# Editing a minibinder against a DUF1840 protein

The target is a DUF1840 domain-containing protein from Rhodoferax sp. PAMC 29310.

Target sequence: MLYKFKSRNTGDIIMLQTHAEHILEIIGRDIANGNASQGILVSDQIPAAVAALQAAITDEDSARAAAVAQALANHEPPPKFSELALRQRAQPLIEMLGRCQKTGDDVVWGV

Starting binder sequence: DEEFFEELKKLVGDNEEARELVEYLKQYYEHGISIEEILESEIDELEEYVKKSGSKELEKFFERMKKYVEEYKKENQ

Here is the predicted structure of the unmutated complex.
């Protein structure tokens, strides 16, 4: 299933279900049993959502950097990460959220 | 390369879900992720999505897309 995030003044942001649910869980939504398949993030909730995403991005970036540093310290080849970083995968939505924060618009999906 | 996504759009036909998959990939490109990195990370996930969908039209699109991706990689070697 594809999730589509919509706002008044932006184009839609499309995500595969697994990625959208991961991001929504980071924001604090209950993803069990498809509970996050539709919803709204009102404009005054956006700062907390962005902060949660940025914190998760920082944690992943640090973990990946630590894995690389450990491999180099052991004289091993650095690990190859086949999936996009969370920073990259969340970036389109974070930009939408940033614009909506400035304009006072909400973000909706599933409707 | 912007032309890569324009060529993918031609493969979509009238299938709206296929159009959304192309737009999904293009979102990463518009945010500075290289076409090569997008293809390496997303093609296998999209294949799983398409297989689970049960849509024959989406499967036909995806097979045509894979052929174009192979041709793109050859031309950019």

Every structure and every effect on binding described here comes from a computer model's assessment of the interface, not from measurement.

## Trial 1: H31->N

What does H31->N, in the binder's second helix, do to the starting design?

Predicted affinity decreases. Histidine rests against the target's Q91 and P92 and hydrogen-bonds to its E95, whereas asparagine only grazes all three, probably because it is too small. The starting design remains the template, the best design so far, on which each edit is made.

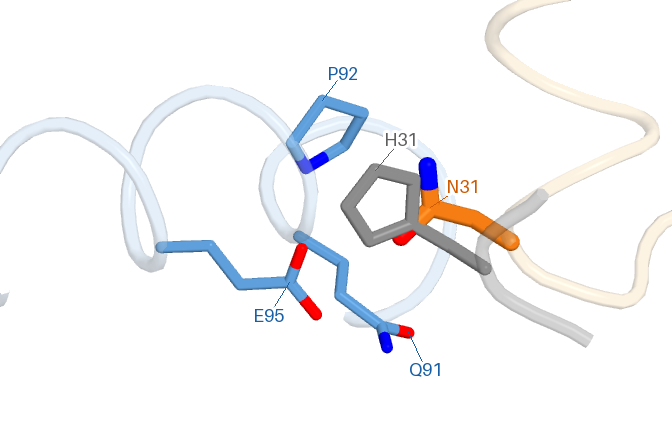
H31->N beside target Q91, P92 and E95, with the old side chain gray, the new one orange and target residues blue. In every panel, a dashed line is a polar contact in that particular model; the text counts only contacts that most of the models share.

## Trial 2: Y24->H and E42->H

How does the binder fare with Y24->H in helix 2 and E42->H in helix 3?

Predicted binding is weaker. Tyrosine covers the target's strand residues I14, M15 and L16; histidine gains a hydrogen bond to the I14 backbone but loses L16. Binder position 42 trades a salt bridge with target R89 for contact with L84. Either loss could be responsible, and neither edit is kept.

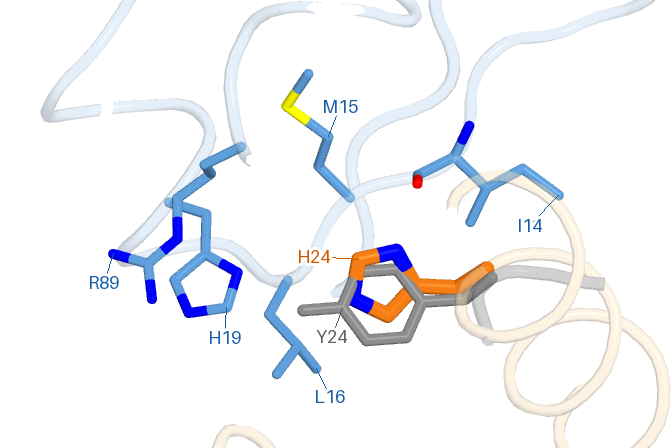
Y24->H with target I14, M15, L16, H19 and R89.

## Trial 3: E40->A and L46->K

What follows from E40->A and L46->K, both in helix 3?

The binder is far less likely to bind, by the model, which can no longer place it reliably. In the template, binder E40 forms a salt bridge with target K80, and binder L46 lies against target L16. Removing a charge pair and putting a charge into a nonpolar contact could each be costly. Both edits are dropped.

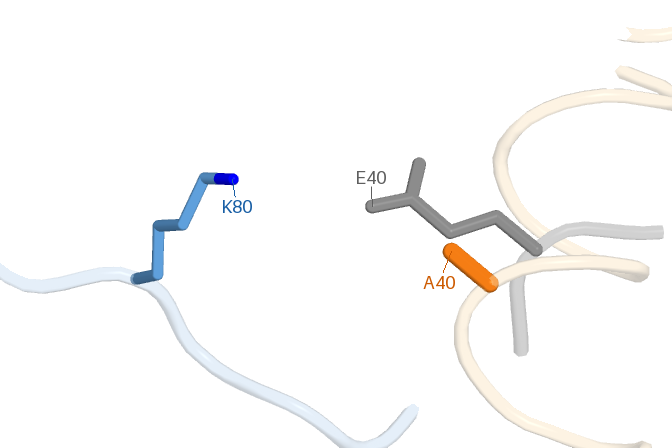
E40->A with target K80.

## Trial 4: Q27->L and S41->K

Do Q27->L in helix 2 and S41->K in helix 3 change the prediction?

Predicted affinity stays about the same. Leucine keeps glutamine's contacts with target I13 and P92 but cannot hydrogen-bond to the I14 backbone. Lysine extends serine's contact with target L84 to S82 and E83 in the same loop. A loss and a gain may be cancelling, and the template stands.

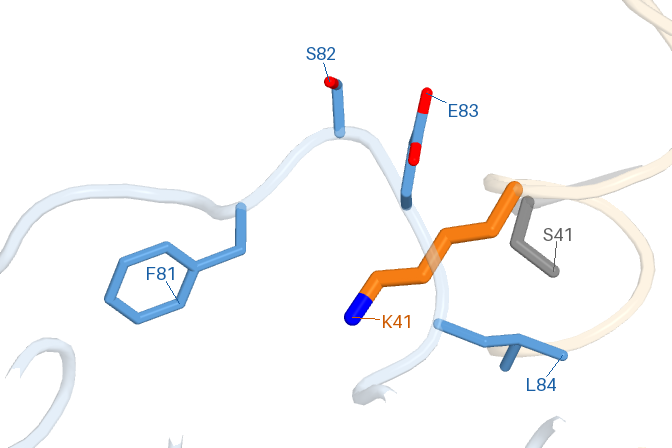
S41->K with target F81, S82, E83 and L84.

## Trial 5: L21->R

How does the calculation treat L21->R in helix 2?

It is strongly disfavored, and no dependable bound arrangement emerges. The original leucine sits against target L2, a nonpolar strand residue. A charged arginine plausibly suits those surroundings poorly, though there are no new contacts to check this against. Leucine stays.

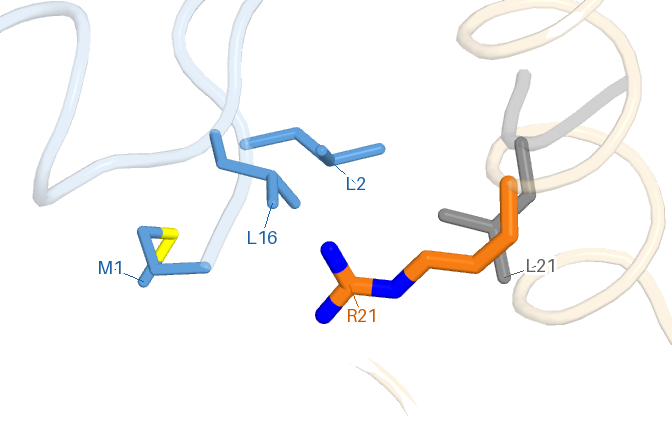
L21->R with target M1, L2 and L16.

## Trial 6: L21->W

What happens with L21->W at the same position?

Predicted binding is essentially unchanged. Tryptophan only brushes target L2, and binder L46 loses its contact with target L16. Close packing on L2 thus seems dispensable here, which suggests that arginine's problem is charge more than bulk. The edit is not adopted.

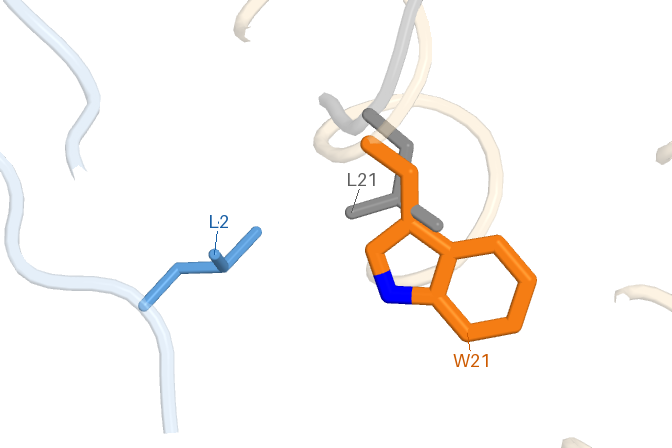
L21->W with target L2.

## Trial 7: Q27->V and Y28->D

What is the effect of the neighboring helix 2 edits Q27->V and Y28->D?

The predicted effect is negative. Valine retains target P92 but gives up I13 and the hydrogen bond to the I14 backbone. Tyrosine lies against target L84 and R89 and hydrogen-bonds to the latter, while aspartate hardly reaches L84 and forms no salt bridge with R89. Both replacements may be too short, and neither is kept.

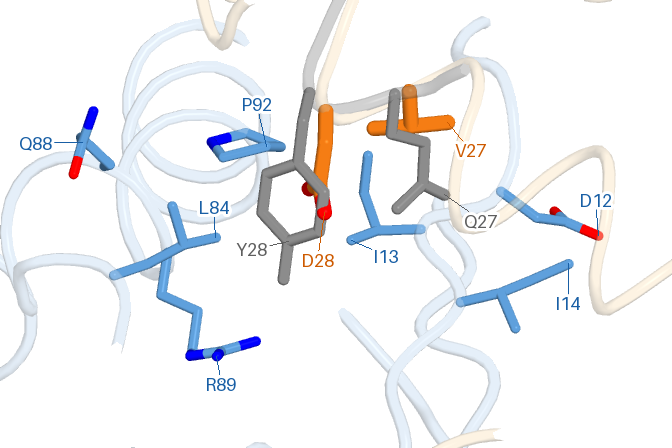
Q27->V and Y28->D with target I13, I14, L84, R89 and P92.

## Trial 8: H31->I and I33->W

Where do H31->I in helix 2 and I33->W in the following loop leave the binder?

It is less likely to bind, by the model. Isoleucine preserves the packing against target Q91 and P92 but loses the hydrogen bond to E95. Tryptophan touches target L84 and Q88, just as I33 does. The missing bond would fit trial 1, although tryptophan's bulk could also contribute. The template is unchanged.

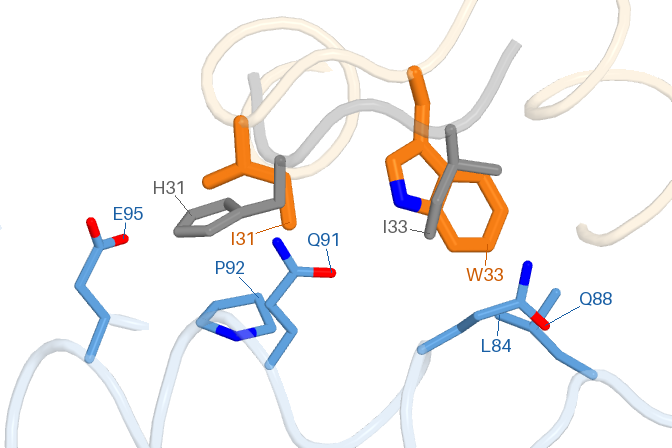
H31->I and I33->W with target L84, Q88, Q91, P92 and E95.

## Trial 9: E17->D and E20->H

How do E17->D and E20->H, both in helix 2, compare with the template?

The calculation rates the two designs about equally. Binder position 17 has no lasting target contact with either side chain. At position 20, histidine gives up the salt bridge with target K4 and instead leans on L2 and I14, so packing may make up for the lost charge pair. Neither edit is carried forward.

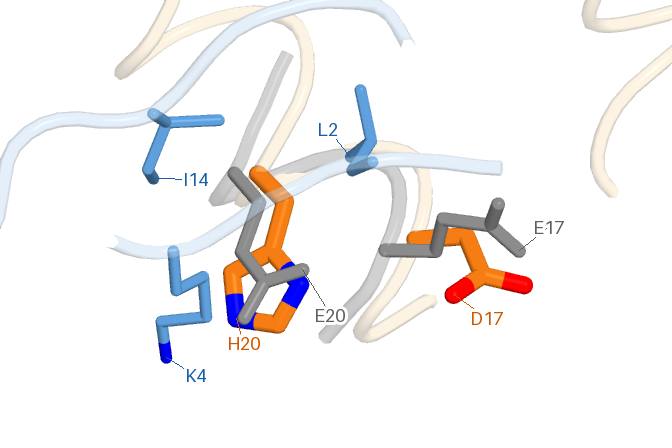
E17->D and E20->H with target L2, K4 and I14.

## Trial 10: E37->W

What does E37->W in helix 3 do?

Predicted affinity decreases. Glutamate only skims target L84 and Q88, while tryptophan settles against L84. That looks like a gain, so the contacts do not explain the result. Glutamate is retained.

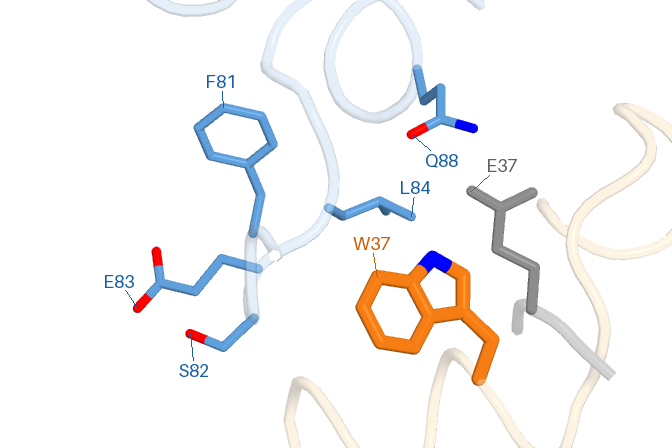
E37->W with target F81, S82, E83, L84 and Q88.

## Trial 11: Y28->F and E37->D

How does the model respond to Y28->F in helix 2 with E37->D in helix 3?

The predicted effect is neutral. Phenylalanine keeps the ring against target L84 and R89 without tyrosine's hydrogen bond, and aspartate at binder position 37 stays marginal, just grazing L84. Together with trial 7, this suggests that the ring at 28 matters more than its hydroxyl. The template stays.

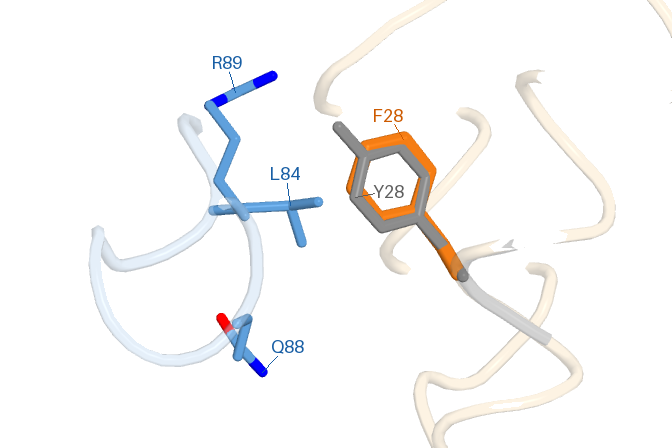
Y28->F with target L84, Q88 and R89.

## Trial 12: E20->D

What comes of E20->D in helix 2?

Predicted affinity increases. Aspartate, one carbon shorter, keeps glutamate's salt bridge with target K4 and also packs against L2, K4 and I14. Glutamate offers the charge pair and histidine the packing, so having both is the likely advantage. This design becomes the template.

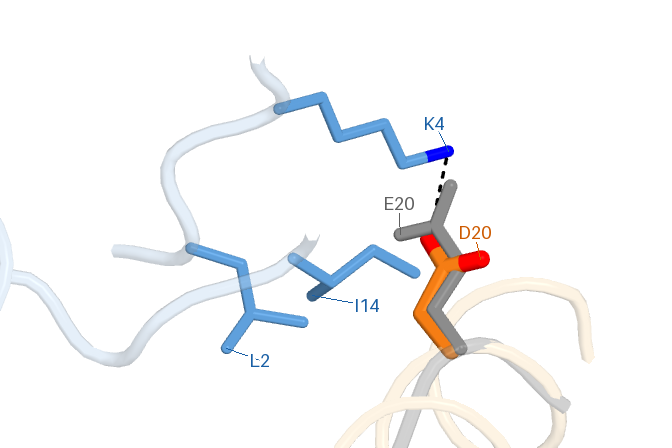
E20->D with target L2, K4 and I14.

## Trial 13: Y24->M and S41->K

How do Y24->M in helix 2 and S41->K in helix 3 perform on this template?

Predicted binding is stronger. Methionine covers target I14, M15 and L16 as tyrosine does, perhaps fitting more easily because it is flexible. Serine here touches target L84 and hydrogen-bonds to R89; lysine loses that bond but spans S82, E83 and L84, despite nearing the positively charged R64.

Elsewhere, binder E23 gains contact with target I14, and binder E42 with L84. Binder Q27 stops packing on I14 but adds a hydrogen bond to the target's D12 backbone, and binder E45 no longer sits near the like charge of E83. The credit cannot be divided between the edits, and both enter the template.

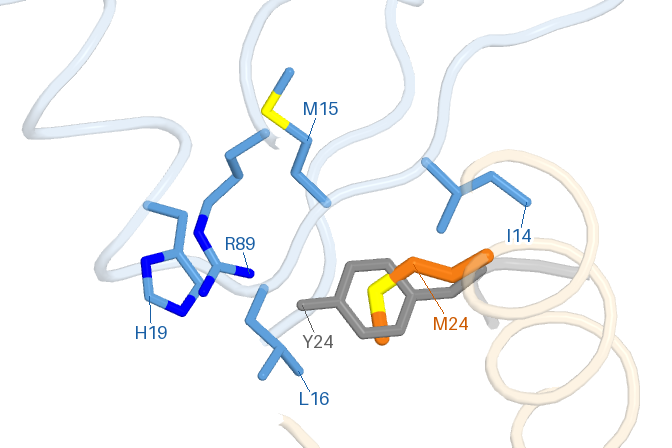
Y24->M with target I14, M15, L16, H19 and R89.

## Trial 14: Q27->K and Y49->V

What is the result of Q27->K in helix 2 and Y49->V in helix 3?

Predicted affinity decreases sharply. Lysine touches only target P92, forfeiting I13 and the hydrogen bonds to the D12 and I14 backbone. Valine still meets target M1 and L2 but loses L16 and tyrosine's bond to the M1 backbone. Binder D20 and L21 also come away from target L2, suggesting a wider shift that new contacts, such as a salt bridge from binder E16 to target K4, do not offset. Both edits are discarded.

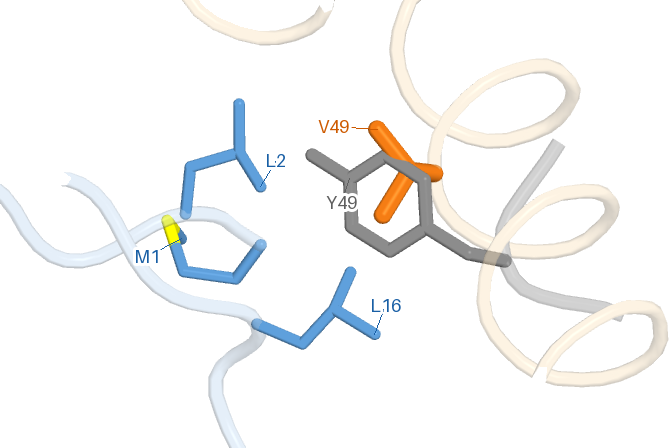
Y49->V with target M1, L2 and L16.

## Trial 15: L21->G and K41->S

How does the template take L21->G in helix 2 and K41->S in helix 3?

Predicted binding is much weaker. Glycine makes scant contact with target L2, and serine keeps only E83 of lysine's three loop contacts. Binder Y28 loses its packing on target L84 and its bond to R89, bonding to H19 instead. Since tryptophan is tolerated at 21 with little L2 contact, glycine may act by destabilizing the helix, but its share cannot be separated from serine's. The template holds.

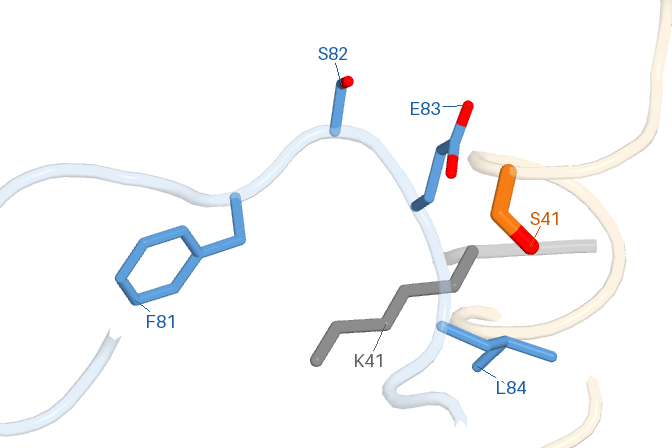
K41->S with target F81, S82, E83 and L84.

## Trial 16: E47->K

Does E47->K, a charge reversal in helix 3, alter the prediction?

Predicted affinity hardly moves. Neither side chain makes sustained contact with the target, which probably explains the tolerance. Binder E45 slips off target L16 and nears the like charge of E83, at no evident cost. The edit is not kept.

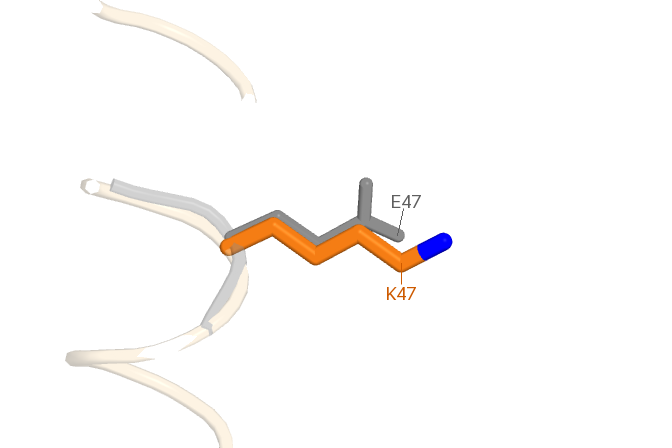
E47->K, with no target residue close enough to be drawn.

## Trial 17: M24->Y and K41->A

What do M24->Y in helix 2 and K41->A in helix 3 do together?

The pair is heavily disfavored by the calculation. Tyrosine touches the same three target strand residues as methionine, while alanine keeps L84 but loses S82 and E83. Binder Q27 loses its bond to the target's D12 backbone, and binder E42 its contact with L84, undoing gains from trial 13. This supports keeping M24 and K41 without showing which matters more.

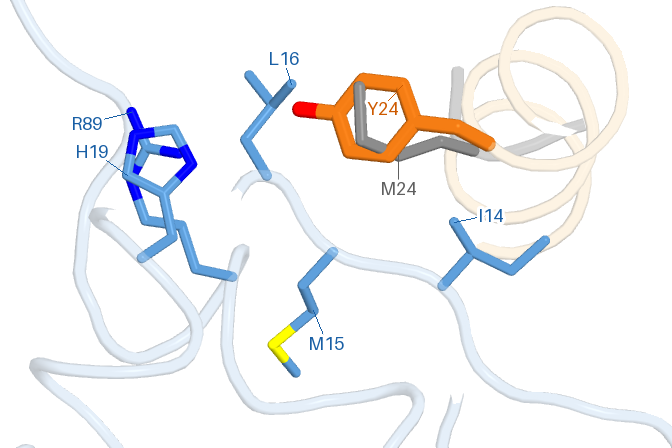
M24->Y with target I14, M15, L16, H19 and R89.

## Trial 18: Q27->L

How does Q27->L in helix 2 fare on its own?

The predicted effect is negative. Leucine lies against target I13 and I14 but cannot replace glutamine's hydrogen bonds to the D12 and I14 backbone, and binder D20 and L21 lose contact with target L2. The amide probably helps align the helix along the strand. Lysine at 41 may have masked such a cost in trial 4, though that template was different. Glutamine stays.

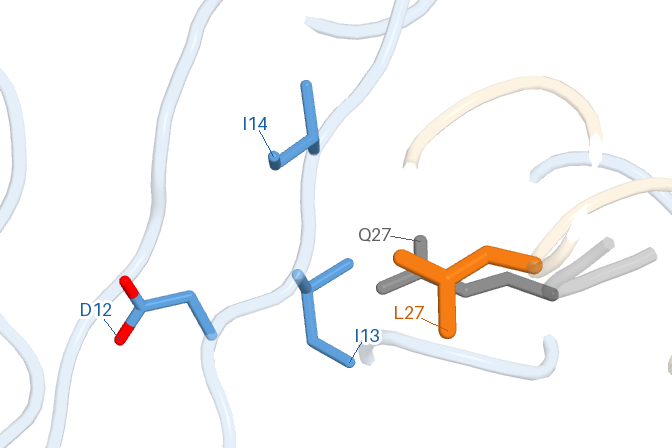
Q27->L with target D12, I13 and I14.

## The resulting design

The best design overall comes from trial 13 and carries E20->D, Y24->M and S41->K. Its predicted binding is much stronger than the starting design's, and the model is confident of its interface.

Final binder sequence: DEEFFEELKKLVGDNEEARDLVEMLKQYYEHGISIEEILEKEIDELEEYVKKSGSKELEKFFERMKKYVEEYKKENQ

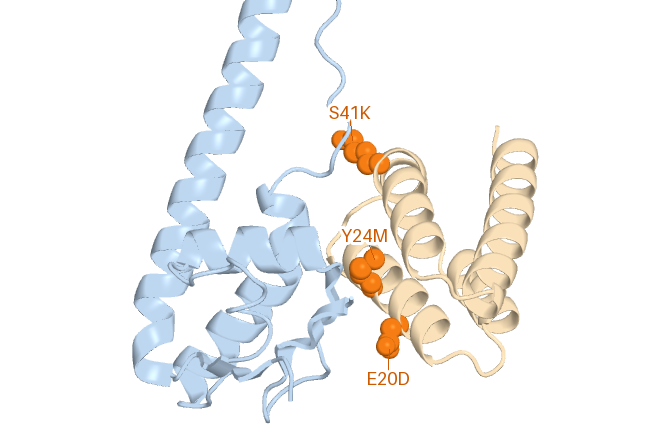
The final complex, with the target pale blue, the binder pale orange and the side chains that differ from the start as orange spheres.

## What this target wants from a binder

Along the target's strands, the predictions favor nonpolar packing combined with well-placed polar groups. Binder position 20 does best with aspartate, which pairs with target K4 while touching L2 and I14. Position 21 accepts a bulky nonpolar residue, and methionine at 24 covers target I14, M15 and L16. Glutamine at 27 bonds to the target backbone. Binder L46 and Y49 add cover over target L16, though both are tested only in paired edits.

On the target's loop and helix from S82 to E95, the predictions favor an aromatic ring at binder position 28 against L84 and R89, and histidine at 31 bonding to E95. Lysine at 41 spans the loop and is favored together with M24. The best design also keeps binder E42 paired with target R89. Binder positions 17 and 47 lie off the interface and tolerate the edits tried.

The calculation disfavors arginine at binder position 21, leucine at 27 in the final setting, asparagine at 31 and tryptophan at 37. Evidence from paired edits also argues against glycine at 21, lysine at 46, and shrinking the side chains at 28, 41 or 49.